Step-by-step mutations in a nanobody against a DUF4194 domain-containing protein

The target is a DUF4194 domain-containing protein from Bacteroidota, and the binder is a nanobody of 122 residues.

Target sequence: MENNDSKSINYDFLLSDYSQQVFSKLDYALKDGVHLQRNGSDPELYTYLERYEHELKPYYQKLFGVRLEKKGEGDEQYFFLDYHSVERSGIPEIHKHNLKNEHIIIGLIIYKIIFFDGNIELNSIKKLKQKITLDYEEYEQGLVKLIAKSSDSARVNEDDIQIDKEVEGALRQFEKLGWLYRKQDHFELLASFQRLLYVYEDVIKNIDEIIARYQ

Starting nanobody, the first baseline: QVQLQESGGGSVQAGGSLTLSCAASGYTYNINLSGWFRQAPGKENEGVAAILKLTGITTYADSVKGRFTISRDNAKDTVYLRMNSLKPEDTAIYYCASSTGISFSKEAISYWGQGTQVTVSS

In silico complex, binder last:
């Protein structure tokens, strides 16, 4: 039968300034098994969760195969991730790495180029860099602005951002994390790279529109 | 260990269709990516199509996009390549391939099938 469960899911809440400041802390807390409540140690996380409950429930169900549950009544309400609804959650131990936002953006682009754009055998770093440059030639300013906004740098000097340098930085970080193997010009995506696929699939599908908005 | 068994090859007229099957047996838990390569006479081996086990996402070489469809039956550990609108240029030995990673270059493949011949006549 037809699958309609993905039709209404809206992941745009992740792009809000509020989400950019709070979501990662919330996500780590929930995945560590923290039960979040109004009178808990992190009331900001609870407030954020109340704000985005409607978006977060399908987010965790679809991307991780776990349920975001709410239990209790009144002031005793709390939220947590229920792993028992899915015996084998999709959250591996390595999910706790602190990736920089600009490297996440590069990872999403690599995934899109290989899996959505059909570059099935791509395994050359030189060709990967060339493909990123060509595919984003029309949207280079949007990509540069997105990288600059995602950086922790206080300076927003777009002239200092070089896409090839950002790609190389991301590849070094991914290699360090065990997400890819590289030797000279050769690279291979390892199974652990799938954390990006599992977490960000819908963002990957929309990355070109996101970049265009920053143009 | 994993063994890959292809079937469904054969001869067909241009414009026809064939479906290849690849049944996997053994320890398939760590297989994350499955797909097909082909090698035409005198040519290098090339990737044709691949499917990710976890998400079901498919990818295709440009030369077959829109004509070939890859799919997976998880219950049978079997991958299919439905080939429509076949051209003489599709004549090749087709190899089932699988990887414990998610790269589909020849160097990244963990297990290979024995190959099955597909011949497309003018």
């Amino acid at each position: 039968m037809e699958n309609n469960d993905s039709k209404s899911i809206n992941y745009d809440f992740l792009l809000s300034d509020y989400s950019q400041q709070v979501f990662s802390k919330l996500d780590y807390a929930l995945k560590d098994g923290v039960h979040l409540q109004r009178n808990g140690s992190d009331p900001e996380l609870y407030t954020y969760l109340e704000r985005y409950e409607h978006e977060l429930k399908p987010y965790y169900q679809k991307l991780f195969g776990v349920r975001l549950e709410k239990k209790g009544e009144g002031d005793e309400q709390y939220f947590f991730l229920d792993y028992h609804s899915v015996e084998r959650s999709g959250i591996p131990e390595i999910h706790k790495h602190n990736l920089k936002n600009e490297h996440i953006i590069i990872g999403l682009i690599i995934y899109k180029i290989i899996f959505f754009d059909g570059n099935i055998e791509l395994n050359s770093i030189k060709k990967l860099k060339q493909k990123i440059t060509l595919d984003y030639e029309e949207y280079e300013q949007g990509l540069v602005k997105l990288i600059a906004k995602s950086s922790d740098s206080a300076r927003v000097n777009e002239d200092d951002i070089q896409i090839d340098k950002e790609v190389e930085g991301a590849l070094r970080q991914f290699e360090k994390l065990g997400w890819l193997y590289r030797k000279q010009d050769h690279f291979e995506l390892l199974a652990s790279f799938q954390r990006l696929l599992y977490v960000y699939e819908d963002v990957i599908k929309n990355i070109d529109e996101i970049i265009a908005r920053y143009q | 260990q994993v063994q890959l068994q292809e079937s469904g090859g054969g001869s067909v007229q241009a414009g026809g269709s064939l479906t290849l099957s690849c049944a996997a047996s053994g320890y398939t838990y760590n297989i994350n990516l499955s797909g097909w390569f082909r090698q035409a006479p005198g040519k290098e081996n090339e990737g044709v199509a691949a499917i990710l086990k976890l998400t079901g996402i498919t990818t295709y070489a440009d030369s077959v996009k829109g004509r070939f469809t890859i799919s997976r039956d998880n219950a049978k550990d079997t991958v299919y390549l439905r080939m429509n609108s076949l051209k003489p240029e599709d004549t090749a030995i087709y190899y089932c391939a699988s990887s414990t990673g998610i790269s589909f270059s020849k160097e990244a493949i963990s297990y290979w099938g024995q190959g099955t011949q597909v011949t497309v006549s003018s």

Residues are numbered sequentially along each chain as shown. All the structures and binding effects described here are computed predictions; none has been measured.

Step 1 is Tyr29Asp, in CDR1 of the nanobody. The mutant ranks level with the baseline, which stays as it is. Tyr29 has no lasting contact with the target, and neither does Asp29. Swapping a large aromatic ring for a small negative charge probably matters little here because neither side chain engages the target.

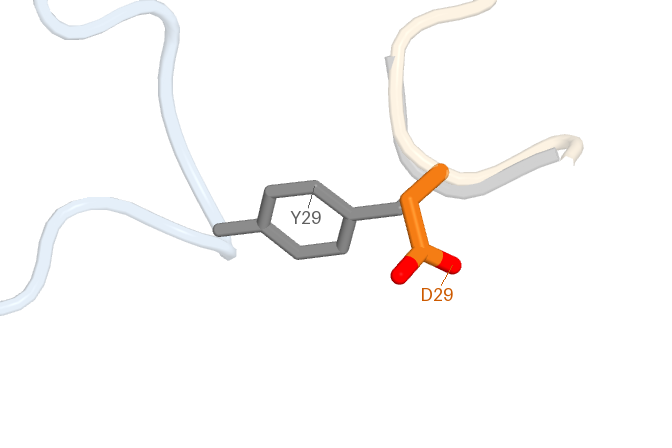
Close-up of Tyr29Asp, with the old side chain in gray and the new one in orange; no target residue (these are blue in the close-ups) is near enough to be drawn. Throughout, dashed lines are the polar contacts of just the one model drawn; the text counts only contacts that most of the models share.

Step 2 moves to CDR3 with Phe104Tyr. This mutant is predicted to bind more weakly, so the baseline is kept. Phe104 rests against the target's Ile120, a contact between two nonpolar side chains. With Tyr104 the complex is no longer modelled with confidence, so its new contacts cannot be read. The added hydroxyl may suit this nonpolar neighbor poorly.

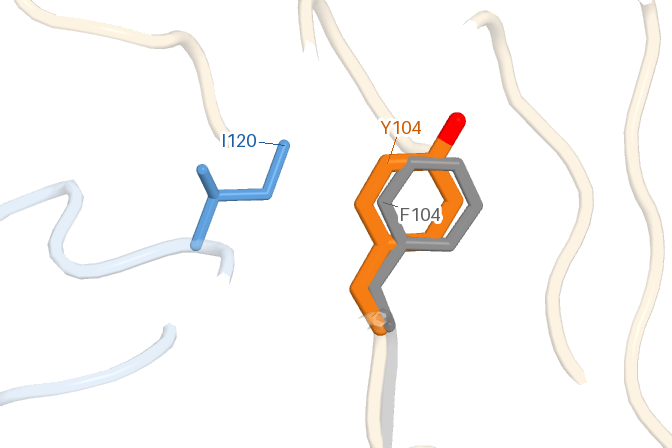
Close-up of Phe104Tyr beside the target's Ile120, with the variant laid onto the earlier design's pose.

Step 3 is Asn32Phe, in CDR1. It ranks about the same as the baseline, and the nanobody carries forward unchanged. Asn32 only grazes the target's Ala191 and Gln194, whereas Phe32 lies against Glu76 and Ala191, and the binder's Tyr29 picks up Gly74. These added contacts bring no predicted gain, and the contacts themselves do not show why.

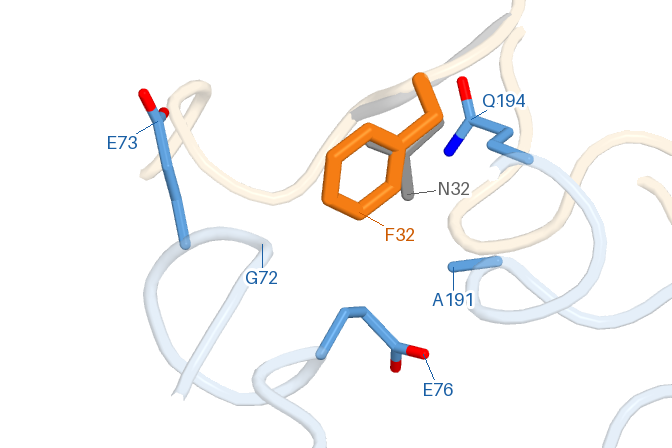
Close-up of Asn32Phe near the target's Gly72, Glu73, Glu76, Ala191 and Gln194, with the old binder laid onto the new pose.

Step 4 is Ser103Phe, in CDR3. The predicted loss is large, and the baseline does not change. Ser103 sits against the target's Glu188, and its side chain hydrogen-bonds to the backbone of Leu189. With Phe103 the model gives no trustworthy placement. Phenylalanine is much bulkier and cannot make a side-chain hydrogen bond, so both size and lost polarity may contribute.

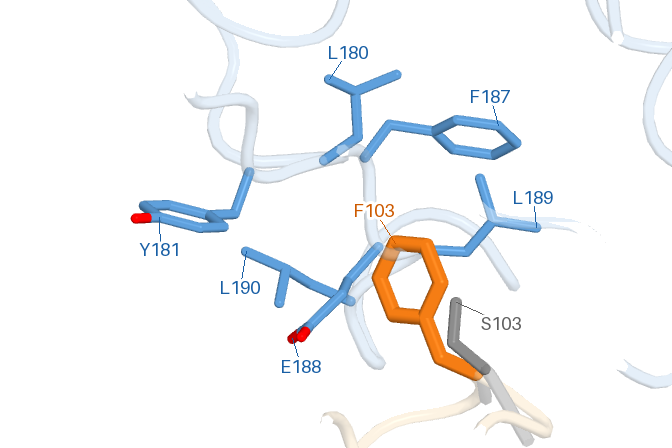
Close-up of Ser103Phe near the target's Leu180, Tyr181, Phe187, Glu188, Leu189 and Leu190, with the variant laid onto the earlier design's pose.

Step 5 is Thr55Phe, in CDR2. The mutant is expected to be a stronger binder and becomes the new baseline. Thr55 has no lasting contact with the target, while Phe55 lies against Glu201, and the neighboring Leu54 of the binder gains contact with Leu197. The likely benefit is that a large aromatic side chain reaches a surface that threonine leaves uncovered.

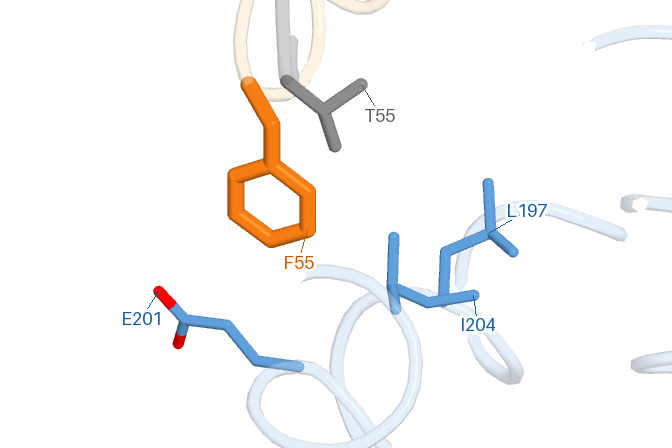
Close-up of Thr55Phe near the target's Leu197, Glu201 and Ile204, with the old binder laid onto the new pose.

Step 6 returns to CDR3 with Ser103Tyr, now in the nanobody carrying Phe55. It ranks far lower, and the Phe55 baseline stands. The serine's contact with Glu188 and its hydrogen bond to the Leu189 backbone are as before, and Tyr103 leaves the complex without a reliable modelled arrangement. Tyrosine has a hydroxyl, as serine does, so its much greater size is the likelier problem.

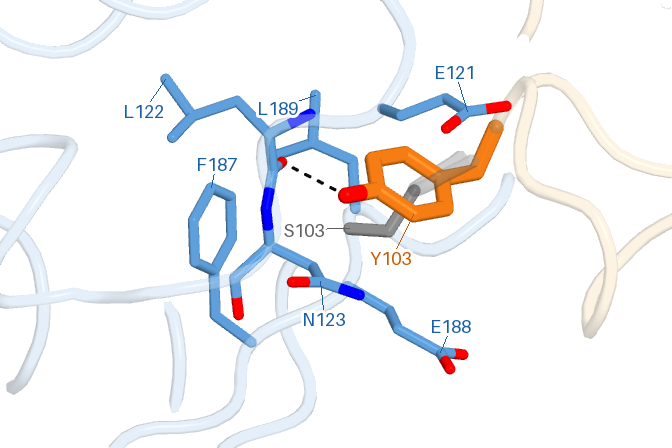
Close-up of Ser103Tyr near the target's Glu121, Leu122, Asn123, Phe187, Glu188 and Leu189.

Step 7 is Ile102Asp, next door in CDR3. This is predicted to be a far weaker binder, and the baseline remains. Ile102 nestles among the target's Leu189, Phe193 and Gln194, and its backbone hydrogen-bonds with that of Leu189. No dependable pose emerges with Asp102. A charged side chain is probably a poor match for a largely nonpolar pocket.

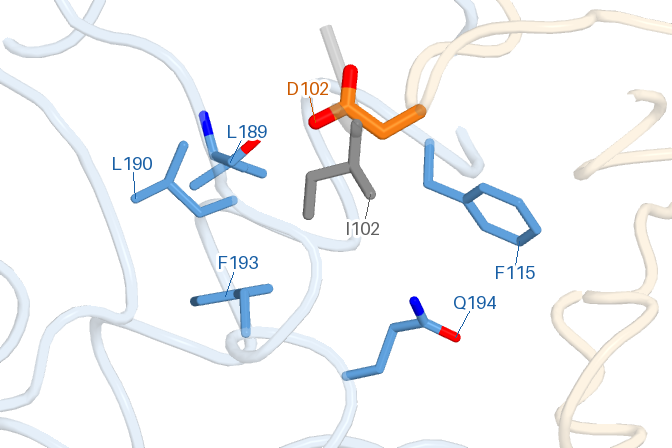
Close-up of Ile102Asp near the target's Phe115, Leu189, Leu190, Phe193 and Gln194.

Step 8 is Phe55Gly, at the CDR2 position that now holds phenylalanine. The result is a predicted loss, so Phe55 is retained. Gly55 gives up the contact with Glu201. Elsewhere the binder's Leu52 gains Tyr111 and Ile57 gains Leu197, but Lys65 loses its hydrogen bond to the Phe116 backbone and Ser105 its contact with Glu121. Glycine has no side chain to cover this surface, which plausibly accounts for part of the loss.

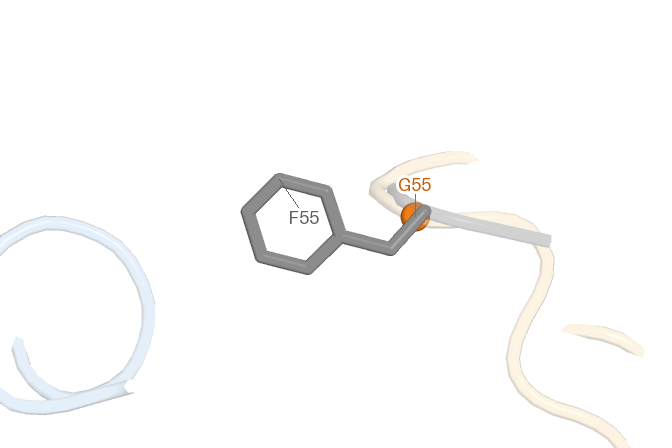
Close-up of Phe55Gly, with the old binder laid onto the new pose; no target residue is near enough to be drawn.

Step 9 is Thr59Ile, also in CDR2. It ranks far below the baseline, which is unchanged. Thr59 touches the target's Phe115 and Ile120, and its side chain hydrogen-bonds to the backbone of Ile114 and Phe115. With Ile59 the pose is too uncertain to interpret. Isoleucine is similar in shape but has no hydroxyl, so the missing hydrogen bonds are a reasonable explanation.

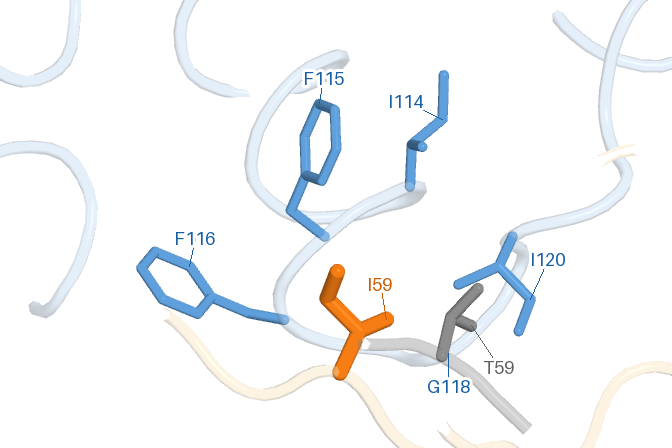
Close-up of Thr59Ile near the target's Ile114, Phe115, Phe116, Gly118 and Ile120.

Step 10 is Gly101Ser, in CDR3. There is no clear predicted change, and the baseline keeps its glycine. Gly101 makes only slight contact with the target's Leu189, Leu190 and Ala191; Ser101 brushes the same three and Glu188 besides. The small hydroxymethyl group appears to be tolerated without adding anything substantial.

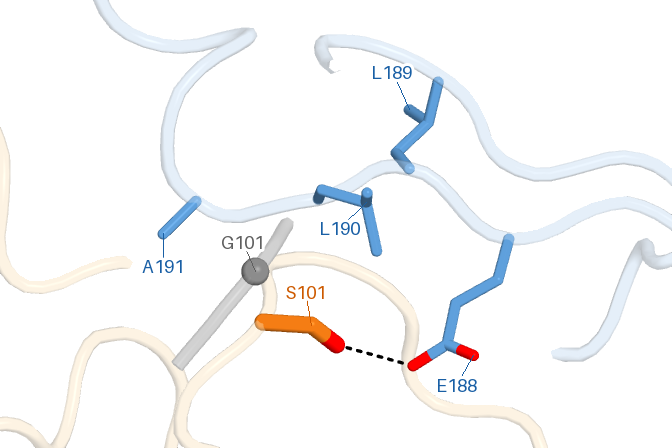
Close-up of Gly101Ser near the target's Glu188, Leu189, Leu190 and Ala191.

Step 11 is Ile57Phe, in CDR2. The two designs rank about equally, and Ile57 stays in the baseline. Isoleucine lies against the target's Tyr111 and Phe115; phenylalanine keeps Tyr111, gives up Phe115 and reaches Ile204 and Lys205 instead. One set of contacts seems to be traded for another of similar value, with either nonpolar side chain accepted.

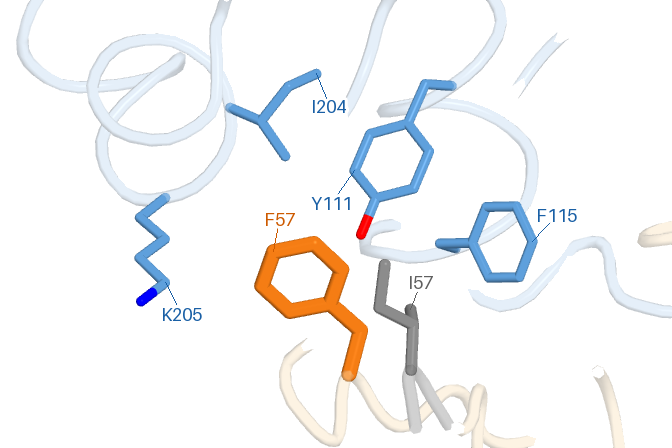
Close-up of Ile57Phe near the target's Tyr111, Phe115, Ile204 and Lys205.

Step 12 is Lys106Glu, in CDR3. The mutant is predicted to bind more weakly, and the baseline is kept. Lys106 forms a salt bridge with the target's Glu121, whereas Glu106 has no lasting contact. Elsewhere Ile57 gains Phe116, and the hydrogen bond from Lys65 shifts from the backbone of Phe116 to that of Asp117. Reversing the charge replaces attraction to Glu121 with likely repulsion.

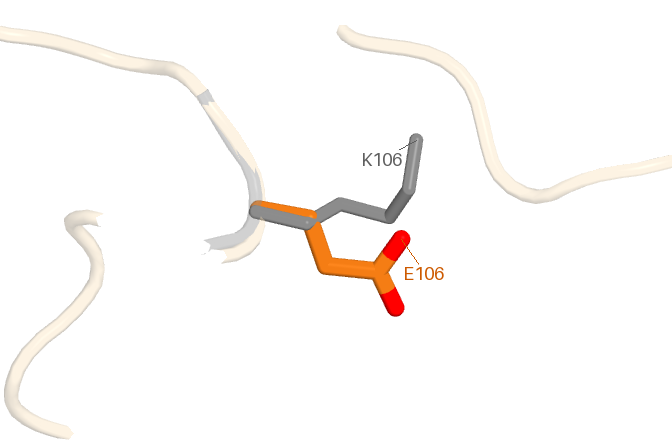
Close-up of Lys106Glu, with the old binder laid onto the new pose; no target residue is near enough to be drawn.

Step 13 is Ile102Leu, in CDR3. It ranks higher than the baseline and replaces it, so the nanobody now carries Phe55 and Leu102. Leu102 keeps the backbone hydrogen bond with Leu189 and the contacts with Leu189, Phe193 and Gln194, and adds Ala191. Both side chains are nonpolar and equal in size, so the gain probably comes from leucine's different branching, which may fill the pocket better.

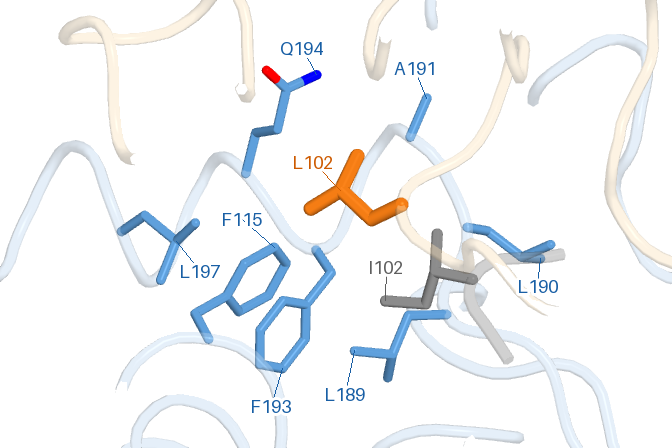
Close-up of Ile102Leu near the target's Phe115, Leu189, Leu190, Ala191, Phe193, Gln194 and Leu197.

Step 14 is Phe104Thr, in CDR3. A large predicted loss follows, and Phe104 is kept. In the baseline its ring still covers the target's Ile120; with Thr104 the modelled complex loses its confident placement. Threonine is smaller, more polar and not aromatic, so it probably cannot replace that nonpolar contact.

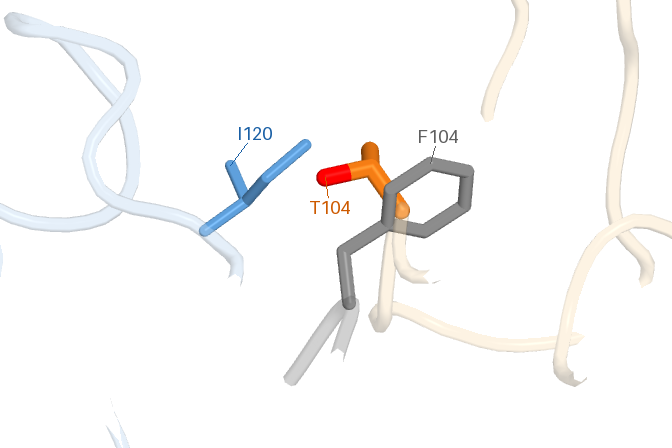
Close-up of Phe104Thr beside the target's Ile120.

Step 15 is Ser103Ala, in CDR3. This mutant is expected to be a much weaker binder, and the baseline holds. Ala103 still touches the target's Glu188 but loses the hydrogen bond to the Leu189 backbone. The salt bridge between the binder's Lys106 and Glu121 also disappears. Removing the serine hydroxyl is the direct change, though the lost salt bridge may share in the effect.

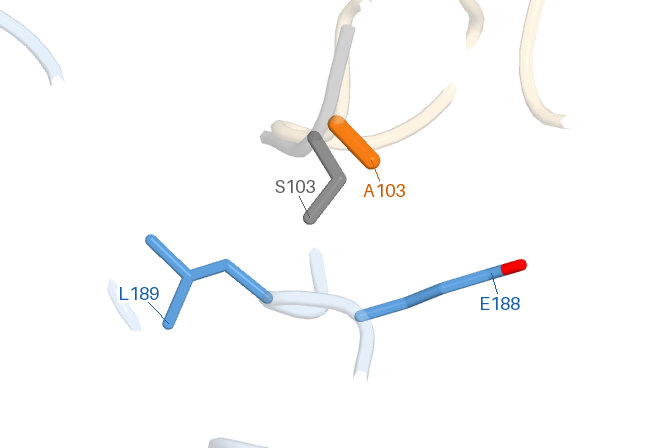
Close-up of Ser103Ala near the target's Glu188 and Leu189.

The best design overall therefore carries two mutations, Thr55Phe and Ile102Leu, and is predicted to bind far more tightly than the starting nanobody, with moderate confidence in its modelled interface.

Final nanobody: QVQLQESGGGSVQAGGSLTLSCAASGYTYNINLSGWFRQAPGKENEGVAAILKLFGITTYADSVKGRFTISRDNAKDTVYLRMNSLKPEDTAIYYCASSTGLSFSKEAISYWGQGTQVTVSS

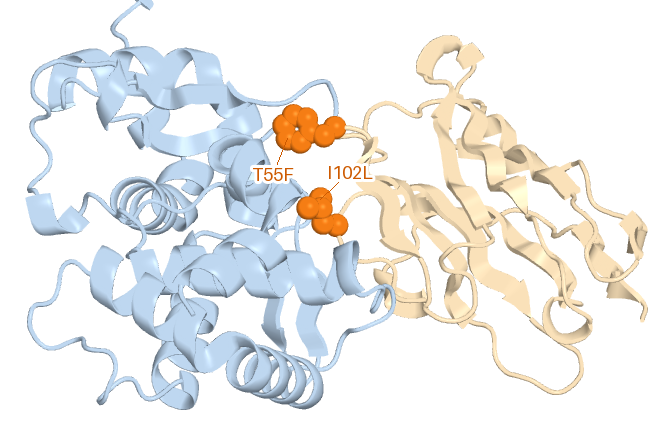
The whole final complex, with the target in pale blue, the binder in pale orange, and the side chains that differ from the start as orange spheres.

The predictions favor a binder that meets this target mainly through CDR2 and CDR3. Position 102 needs a nonpolar side chain among Leu189, Ala191, Phe193 and Gln194: leucine ranks above isoleucine, and aspartate is to be avoided. Position 103 favors serine, small enough to fit and able to hydrogen-bond to the Leu189 backbone; phenylalanine, tyrosine and alanine all rank far lower. Position 104 favors phenylalanine against Ile120, over both tyrosine and threonine. At 106, a positive charge suits Glu121 and a negative one does not.

In CDR2, position 55 favors a large aromatic side chain near Glu201, with phenylalanine ranking above both threonine and glycine. Position 59 favors threonine, whose hydroxyl can hydrogen-bond to the target's backbone around Phe115 while the rest of the side chain meets nonpolar neighbors; isoleucine does not substitute for it. Position 57 accepts isoleucine or phenylalanine.

Positions 29, 32 and 101 appear more forgiving, since the single mutation tried at each changes little. Extra contact alone is thus no guarantee of a predicted gain. What these predictions reward is a side chain whose size, polarity and charge match the part of the target it meets.